Antibody mutations against a DUF3574 domain-containing protein

The target is a DUF3574 domain-containing protein from unclassified Caudoviricetes: MRNAPIAAMFTAPNRKPLRKVSPAYVQVNVGRNVGMGPLSPAQWAAFQAEVVDALRAATIGRGVISTHTGRGAWQDDNGNTVSEDSAYFSTFAVVDVPALRGALRTVRNRFEQDAIALIVGSELI

The starting antibody Fv, with heavy (HC) and light (LC) chains each numbered sequentially: VH: EVQLVQSGAEVKKPGESLKISCKGSGYDFTRYKIGWVRQMPGKGLEWMGYIMPEYSIKRYSEKFKVQVTISADKSISTAYLQWSSLKASDTAMYYCARLNWDALFNGGLDVWGQGTLVTVSS VL: DIVMTQTPLSLSVTPGQPASISCRSSQSLLDDYGDNLLHWYLQKPGQSPQLLIYEASNRFSGVPDRFSGSGSGTDFTLKISRVEAEDVGVYYCMQSLDPPLTFGQGTKVEIK

The two are predicted to dock like this:
Amino acid sequence: MRNAPIAAMFTAPNRKPLRKVSPAYVQVNVGRNVGMGPLSPAQWAAFQAEVVDALRAATIGRGVISTHTGRGAWQDDNGNTVSEDSAYFSTFAVVDVPALRGALRTVRNRFEQDAIALIVGSELI
Amino acid sequence: EVQLVQSGAEVKKPGESLKISCKGSGYDFTRYKIGWVRQMPGKGLEWMGYIMPEYSIKRYSEKFKVQVTISADKSISTAYLQWSSLKASDTAMYYCARLNWDALFNGGLDVWGQGTLVTVSS
Amino acid sequence: DIVMTQTPLSLSVTPGQPASISCRSSQSLLDDYGDNLLHWYLQKPGQSPQLLIYEASNRFSGVPDRFSGSGSGTDFTLKISRVEAEDVGVYYCMQSLDPPLTFGQGTKVEIK
């Protein structure tokens, strides 16, 4: 089970949220062992790099991207705990979220992943 | 102009090996998956698998995963489909096609090669 | 695997008359973006397949506007408003939502 807060839910297509030009917290979570099995070390590094590039490209201005790697755990359909290499990337910046979501869909598809978690702060300031 | 150009027709005997090619041009070959589609004589289209050439990430149809190997050489913008031991039932037309998928658009298999006819005489 | 069922399998059309081809999938083809990942192809005699319609309803570049696609979820239709001689061939639907990518059986369109 991916650790995706409710903020990753999206509104209907073709509607952009009204946006104040202000920073928000944005986090992207990825795991290594999904879809067609574990990515090789080179593929895992490439996947992480493309996610960071997508986040950086969607970030307006000079936002810092924090990178965290480690191991995650989730339960499979049989109730077994599965541990895998994981990473998440976060920033507090003005982010073009629709563009980021689209770029992450492309990266997910390129690496044959079932999912990428996108977490966006939704507070009005 | 985006193009996929395949290697020429092959006539083989059962048990022989074969590797056919699909060369892409007019676009960034490494950014799009290349799929292989079989069409047996007088039959419809069957997807065999695809490869993401940048990182050699592959997916096979279950029907074909032990029968063929899909590969790519990104340095020459070429994808391959190969058999280690052909059977008469492998006689078919084989197409390569580019899967055009991006954040705003999924056009499916949008550019197709001209096809490679493989004939395996028993 | 997502099964794609086309009807009819063969269609004979008087030139200038409309044609309609149905494609039904065993499960919904809507993706998480709200797009139907259903595509239509034409294979003319002796040629490679060519993309006509992508994402159920969008004409691919260079495709005449007499071709239109409609439908959502599991039921899709390709229409040709006035069939011309160059439209003969076998029409296929294909889904790209979930591997394995799967095609319908094909619909052969001929001119009477």

All structures and binding effects described here are predicted by computation, not measured.

What does HC R31E/M52E/W101F do? It ranks about the same, so the starting sequence remains the working design. HC Glu31 removes a positive charge near target Arg110, HC Glu52 adds a salt bridge to that arginine, and HC Phe101 packs against it instead of target Arg105. The pose shifts, and the contacts do not explain why better charge matching brings no gain.

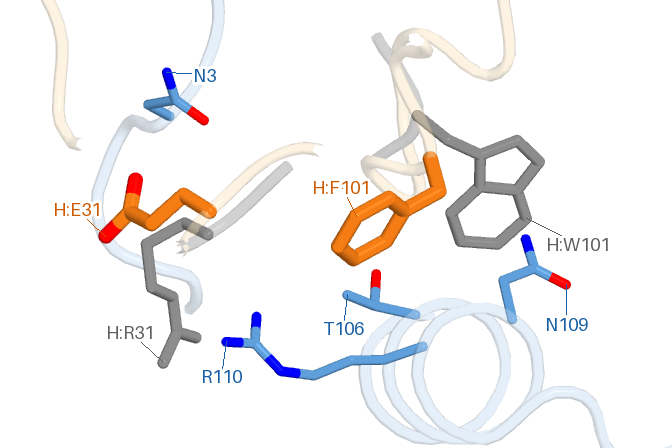
HC W101F and R31E near target Thr106, Asn109 and Arg110, with the old binder overlaid on the new pose, old side chains gray, new ones orange and target residues blue. The close-ups each come from a single predicted structure, whose polar contacts are dashed; the text goes by what most predictions agree on, which may be fewer bonds.

How does HC T30I/R59N with LC D32E fare? It ranks far worse. HC Arg59 had a salt bridge to target Glu112, which asparagine cannot make, and LC Asp32 paired with target Arg105 and Arg108. The variant cannot be placed reliably, so disrupted charge pairing is only an inference.

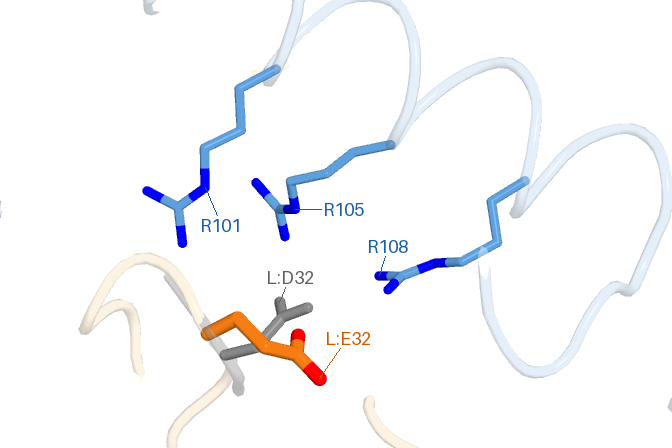
LC D32E overlaid on the earlier pose, near target Arg105 and Arg108.

What about HC R31D/Y55E? This design ranks far worse, and its pose is uncertain. HC Tyr55 lay against target Ala46, Glu50 and Phe111 and hydrogen-bonded to Glu50. Glutamate would give up the ring and bring like charges together.

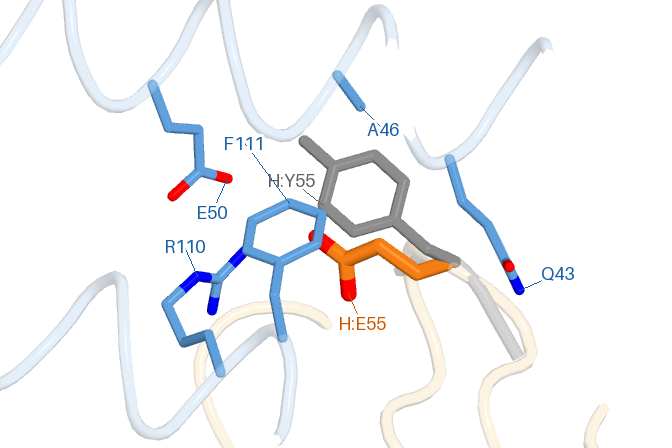
HC Y55E overlaid on the earlier pose, near target Ala46, Glu50 and Phe111.

What comes of HC Y55T/R59K? It ranks worse, with no dependable pose. Threonine is probably too short to cover the tyrosine's patch, and lysine, though positive, may not meet target Glu112 as arginine does.

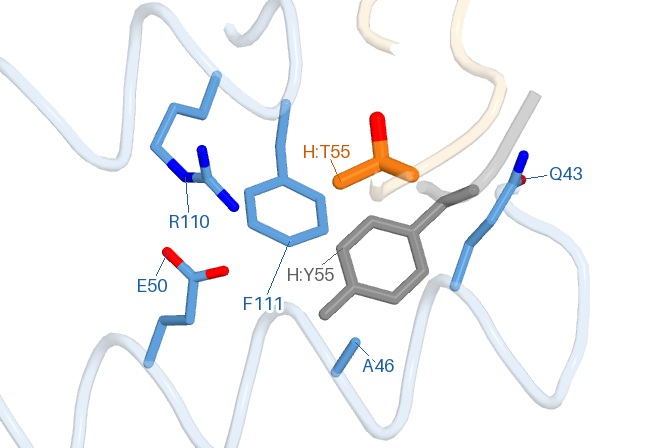
HC Y55T beside target Gln43, Glu50 and Phe111.

How does HC D102N/N106R with LC Y33G compare? It ranks better and becomes the working design. LC Gly33 gives up the tyrosine's packing on target Arg105, HC Arg106 brings a like charge near that residue, and HC position 102 still only grazes target Thr106. These contacts do not explain the gain, though an accompanying shift in pose may contribute.

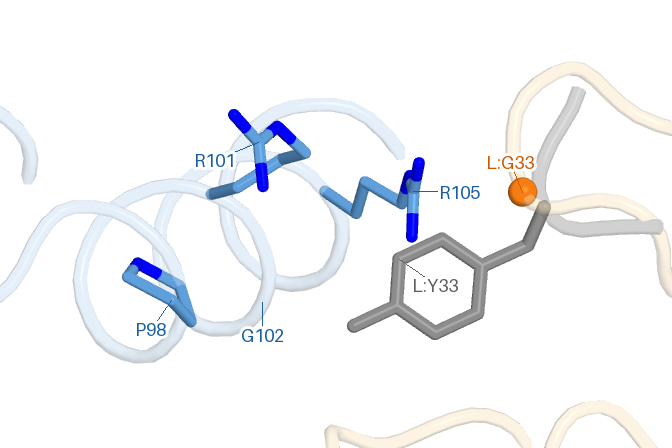
LC Y33G beside target Gly102 and Arg105.

What happens with HC R31H/K33R/Y55N? The design ranks far worse and has no clear pose. HC Lys33 had hydrogen-bonded to target Asn109 and paired with target Glu112. The bulkier arginine may fit poorly there, but losing the HC Tyr55 ring could also account for the drop.

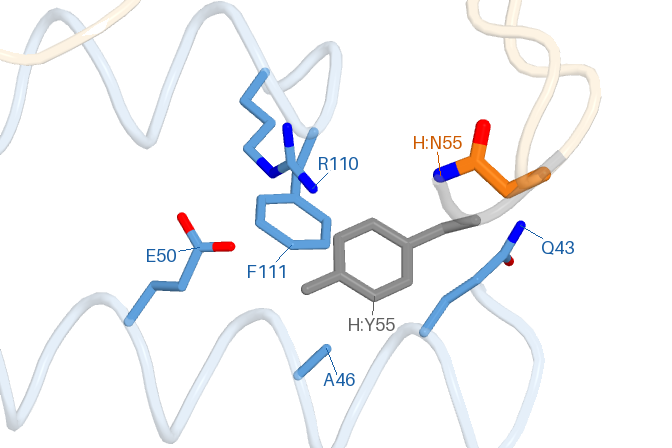
HC Y55N beside target Ala46, Glu50 and Phe111.

And HC R59Y with LC D32S? This pair ranks far worse. Its placement is unresolved, but neutral side chains cannot keep the salt bridges from HC Arg59 to target Glu112, or from LC Asp32 to target Arg105 and Arg108.

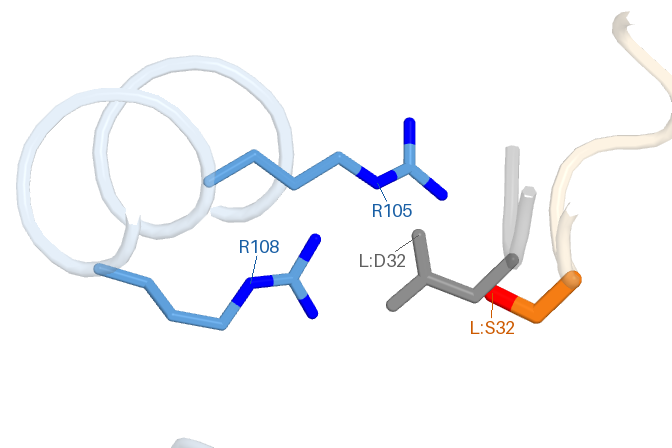
LC D32S overlaid on the earlier pose, near target Arg105 and Arg108.

Where does HC R31E/S56L/R106W land? It ranks worse. HC Trp106 replaces a like-charge encounter with packing on target Arg2 and Arg105, while HC Leu56, like the serine, hardly reaches target Gln43. HC Glu31 relieves repulsion with target Arg110 but loses the packing that HC Arg31 makes there in the working design. The contacts leave the cause unclear.

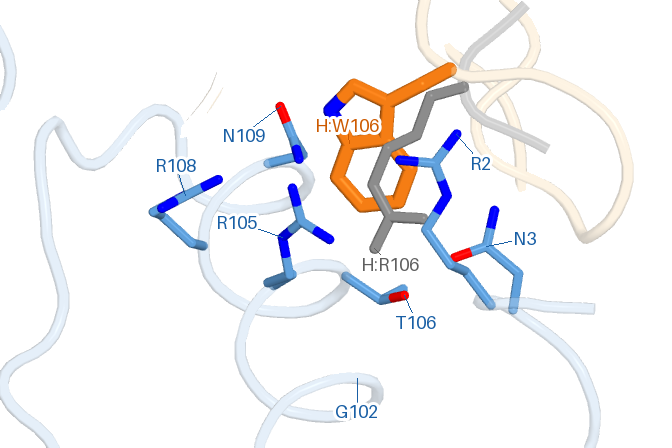
HC R106W beside target Arg2, Arg105 and Asn109.

What does HC R31W/R59H/R106Y bring? It ranks far worse, without a trustworthy pose. HC Arg59 had packed against target Met36 as well as pairing with target Glu112. A shorter, mostly neutral histidine probably cannot do the same, though the other mutations may share the cost.

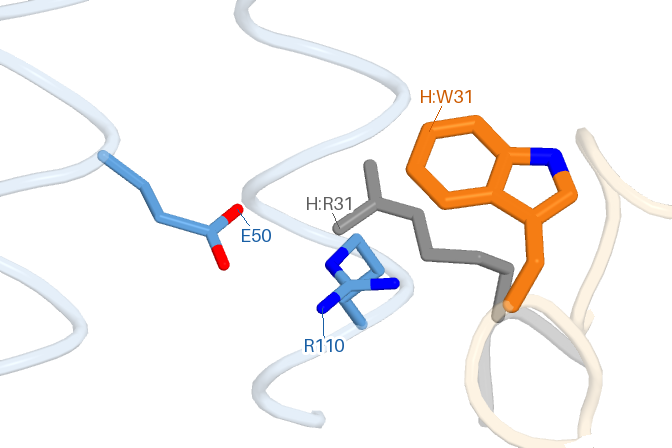
HC R31W overlaid on the earlier pose, near target Glu50 and Arg110.

How does HC M52E/W101F/L104D do? It ranks better, and all three mutations are carried forward. HC Glu52 keeps the methionine's packing on target Arg110 and adds a salt bridge. HC Phe101 lies against target Thr106, Asn109 and Arg110, where the tryptophan reached only Asn109, and its backbone hydrogen-bonds to Asn109. The HC Thr30 backbone gains a hydrogen bond to target Arg110, while HC Lys33 loses some contact with target Asn109.

HC Asp104, like the leucine, makes no steady contact. Since HC M52E/W101F brought no gain alongside R31E, the benefit may depend on the accompanying mutations, or on extra negative charge near an arginine-rich target helix.

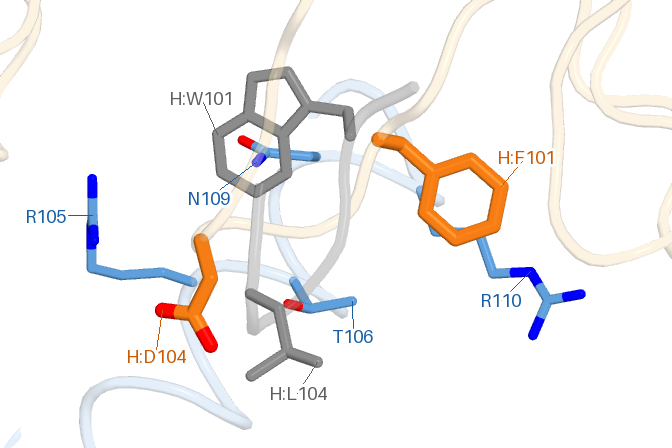
HC W101F and L104D near target Arg105, Thr106, Asn109 and Arg110.

What follows from HC Y50F/E52A? The design ranks far worse, and its pose is in doubt. Phenylalanine lacks the hydroxyl that bonded to target Glu112, and alanine cannot pair with target Arg110. Either loss could be responsible.

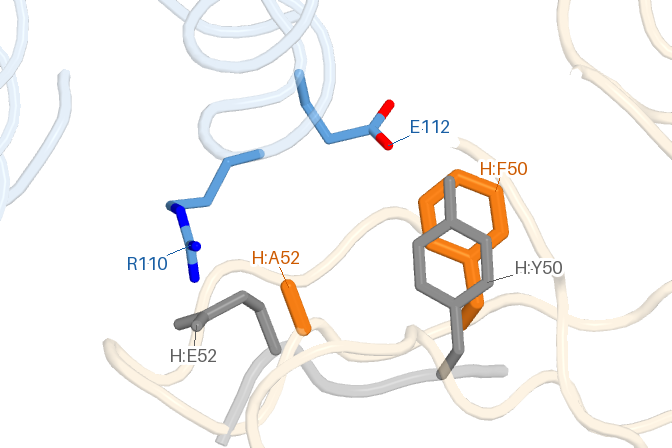
HC Y50F and E52A beside target Arg110 and Glu112.

What about HC E54Q/Y55I? It ranks far worse and cannot be placed with confidence. HC Glu54 only brushed target Arg110, whereas HC Tyr55 covered target Ala46, Glu50, Arg110 and Phe111. The likelier cause is isoleucine, which has neither a flat ring nor a hydroxyl.

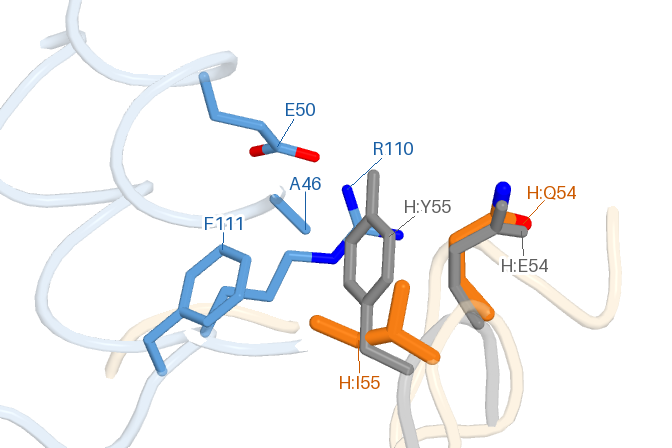
HC Y55I and E54Q overlaid on the earlier pose, near target Glu50, Arg110 and Phe111.

How does HC K58M/N102L fare? It ranks worse. Both positions are peripheral: HC Met58 loses a faint contact with target Met36, and HC Leu102 loses another with target Asn109. The salt bridge from LC Asp31 to target Arg105 also disappears, suggesting an indirect cost.

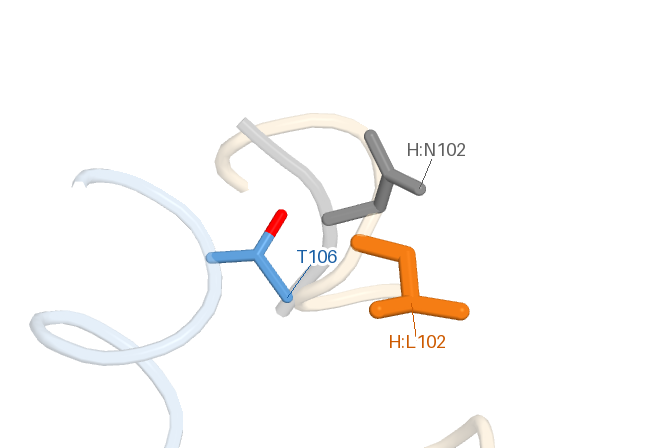
HC N102L beside target Thr106.

What does HC K33Q/Y50K/A103Q do? It ranks far worse, leaving the pose unsettled. HC Lys33 and Tyr50 both held target Glu112, and moving the positive charge to position 50 may not reproduce that arrangement. Glutamine could also crowd the spot where HC Ala103 sat against target Arg105 and bonded through its backbone to target Thr106.

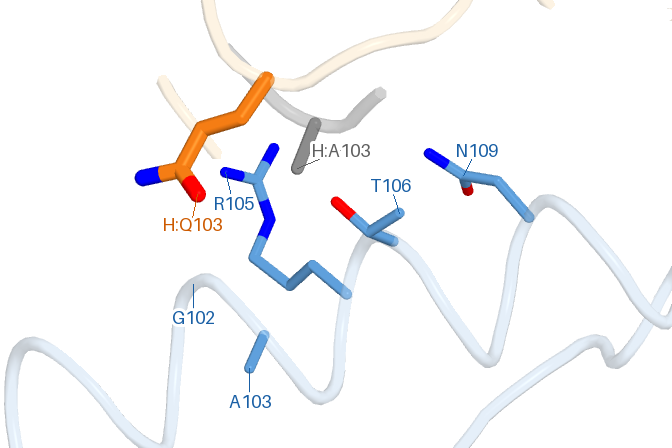
HC A103Q overlaid on the earlier pose, near target Gly102, Arg105 and Thr106.

And HC K33Q/I57F/R106N? This design also ranks far worse, with no reliable pose. HC Gln33 cannot form a salt bridge to target Glu112, and phenylalanine may be too large where HC Ile57 fitted against target Gln43, Phe111 and Glu112. The packing of HC Arg106 on target Asn109 may be lost too.

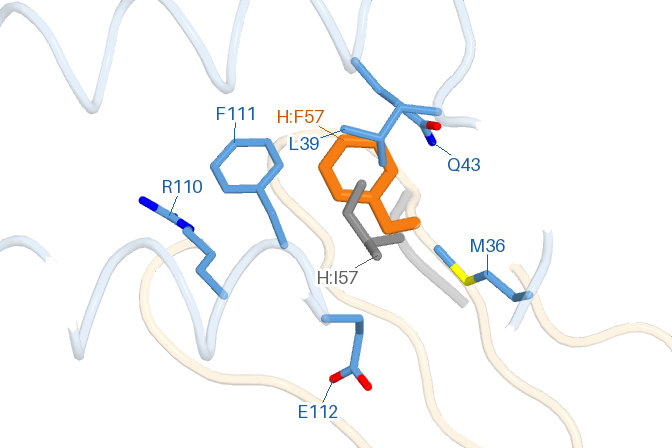
HC I57F overlaid on the earlier pose, near target Gln43, Phe111 and Glu112.

Where does HC F105D with LC S96D land? It ranks better and becomes the working design. Neither original residue touched the target steadily; now HC Asp105 just reaches target Arg2, and LC Asp96 stays out of contact. Elsewhere, LC Asp32 gains packing on target Arg105, and HC Arg106 no longer sits near target Arg108 or against Asn109. The added acids may help by complementing this positive surface or by repositioning the loops.

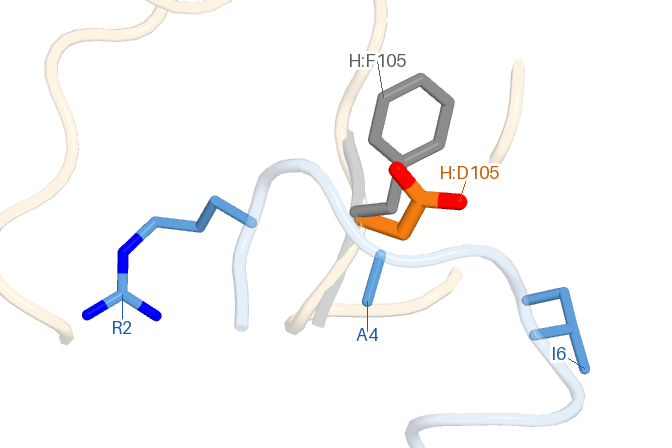
HC F105D near target Arg2, Ala4 and Ile6, with the old binder overlaid on the new pose.

What happens with HC F101Y/D104L and LC D31Q? The design ranks worse. HC Tyr101 keeps the phenylalanine's contacts and adds a hydrogen bond to target Arg110. However, the working design has salt bridges to target Arg105 from LC Asp31 and, by now, HC Asp104. These vanish, as does the link from LC Asp32 to target Arg108, probably outweighing the new bond.

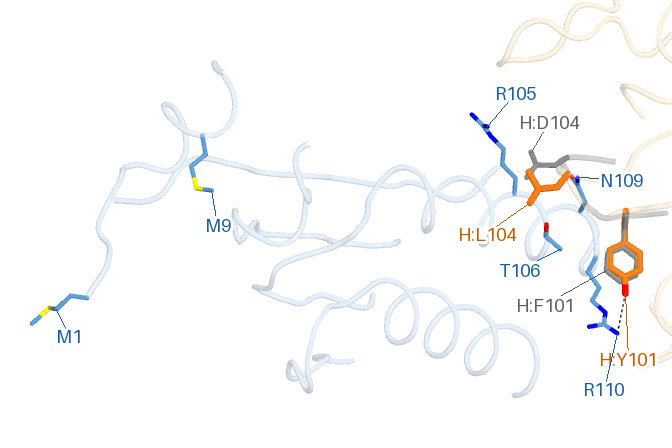
HC F101Y and D104L near target Arg105, Asn109 and Arg110.

The best design overall carries HC M52E/W101F/D102N/L104D/F105D/N106R and LC Y33G/S96D. It ranks far better than the start, with moderate confidence in its predicted interface.

Its sequence is: VH: EVQLVQSGAEVKKPGESLKISCKGSGYDFTRYKIGWVRQMPGKGLEWMGYIEPEYSIKRYSEKFKVQVTISADKSISTAYLQWSSLKASDTAMYYCARLNFNADDRGGLDVWGQGTLVTVSS VL: DIVMTQTPLSLSVTPGQPASISCRSSQSLLDDGGDNLLHWYLQKPGQSPQLLIYEASNRFSGVPDRFSGSGSGTDFTLKISRVEAEDVGVYYCMQDLDPPLTFGQGTKVEIK

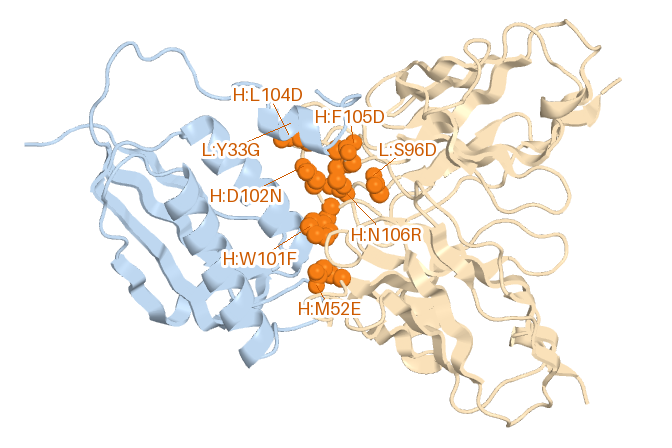
The final complex, with the target pale blue, the binder pale orange and side chains that differ from the start as orange spheres.

What does this target want from a binder? The predictions favor acids facing its arginine-rich helix: LC Asp31, LC Asp32 and HC Asp104 around target Arg105, LC Asp32 also at Arg108, and HC Glu52 at Arg110. Aromatic HC Phe101 and small HC Ala103 pack along that helix. Target Glu112 is best met by positive HC Lys33 and Arg59 and the hydroxyl of HC Tyr50, while the patch around target Phe111 suits the ring of HC Tyr55 and the branched chain of HC Ile57.

The predictions disfavor neutralizing the acids around target Arg105, or replacing HC Lys33, Tyr50, Tyr55 or Arg59; even designs with conservative swaps among these rank worse. Because every design combines mutations, these preferences for individual positions remain inferences.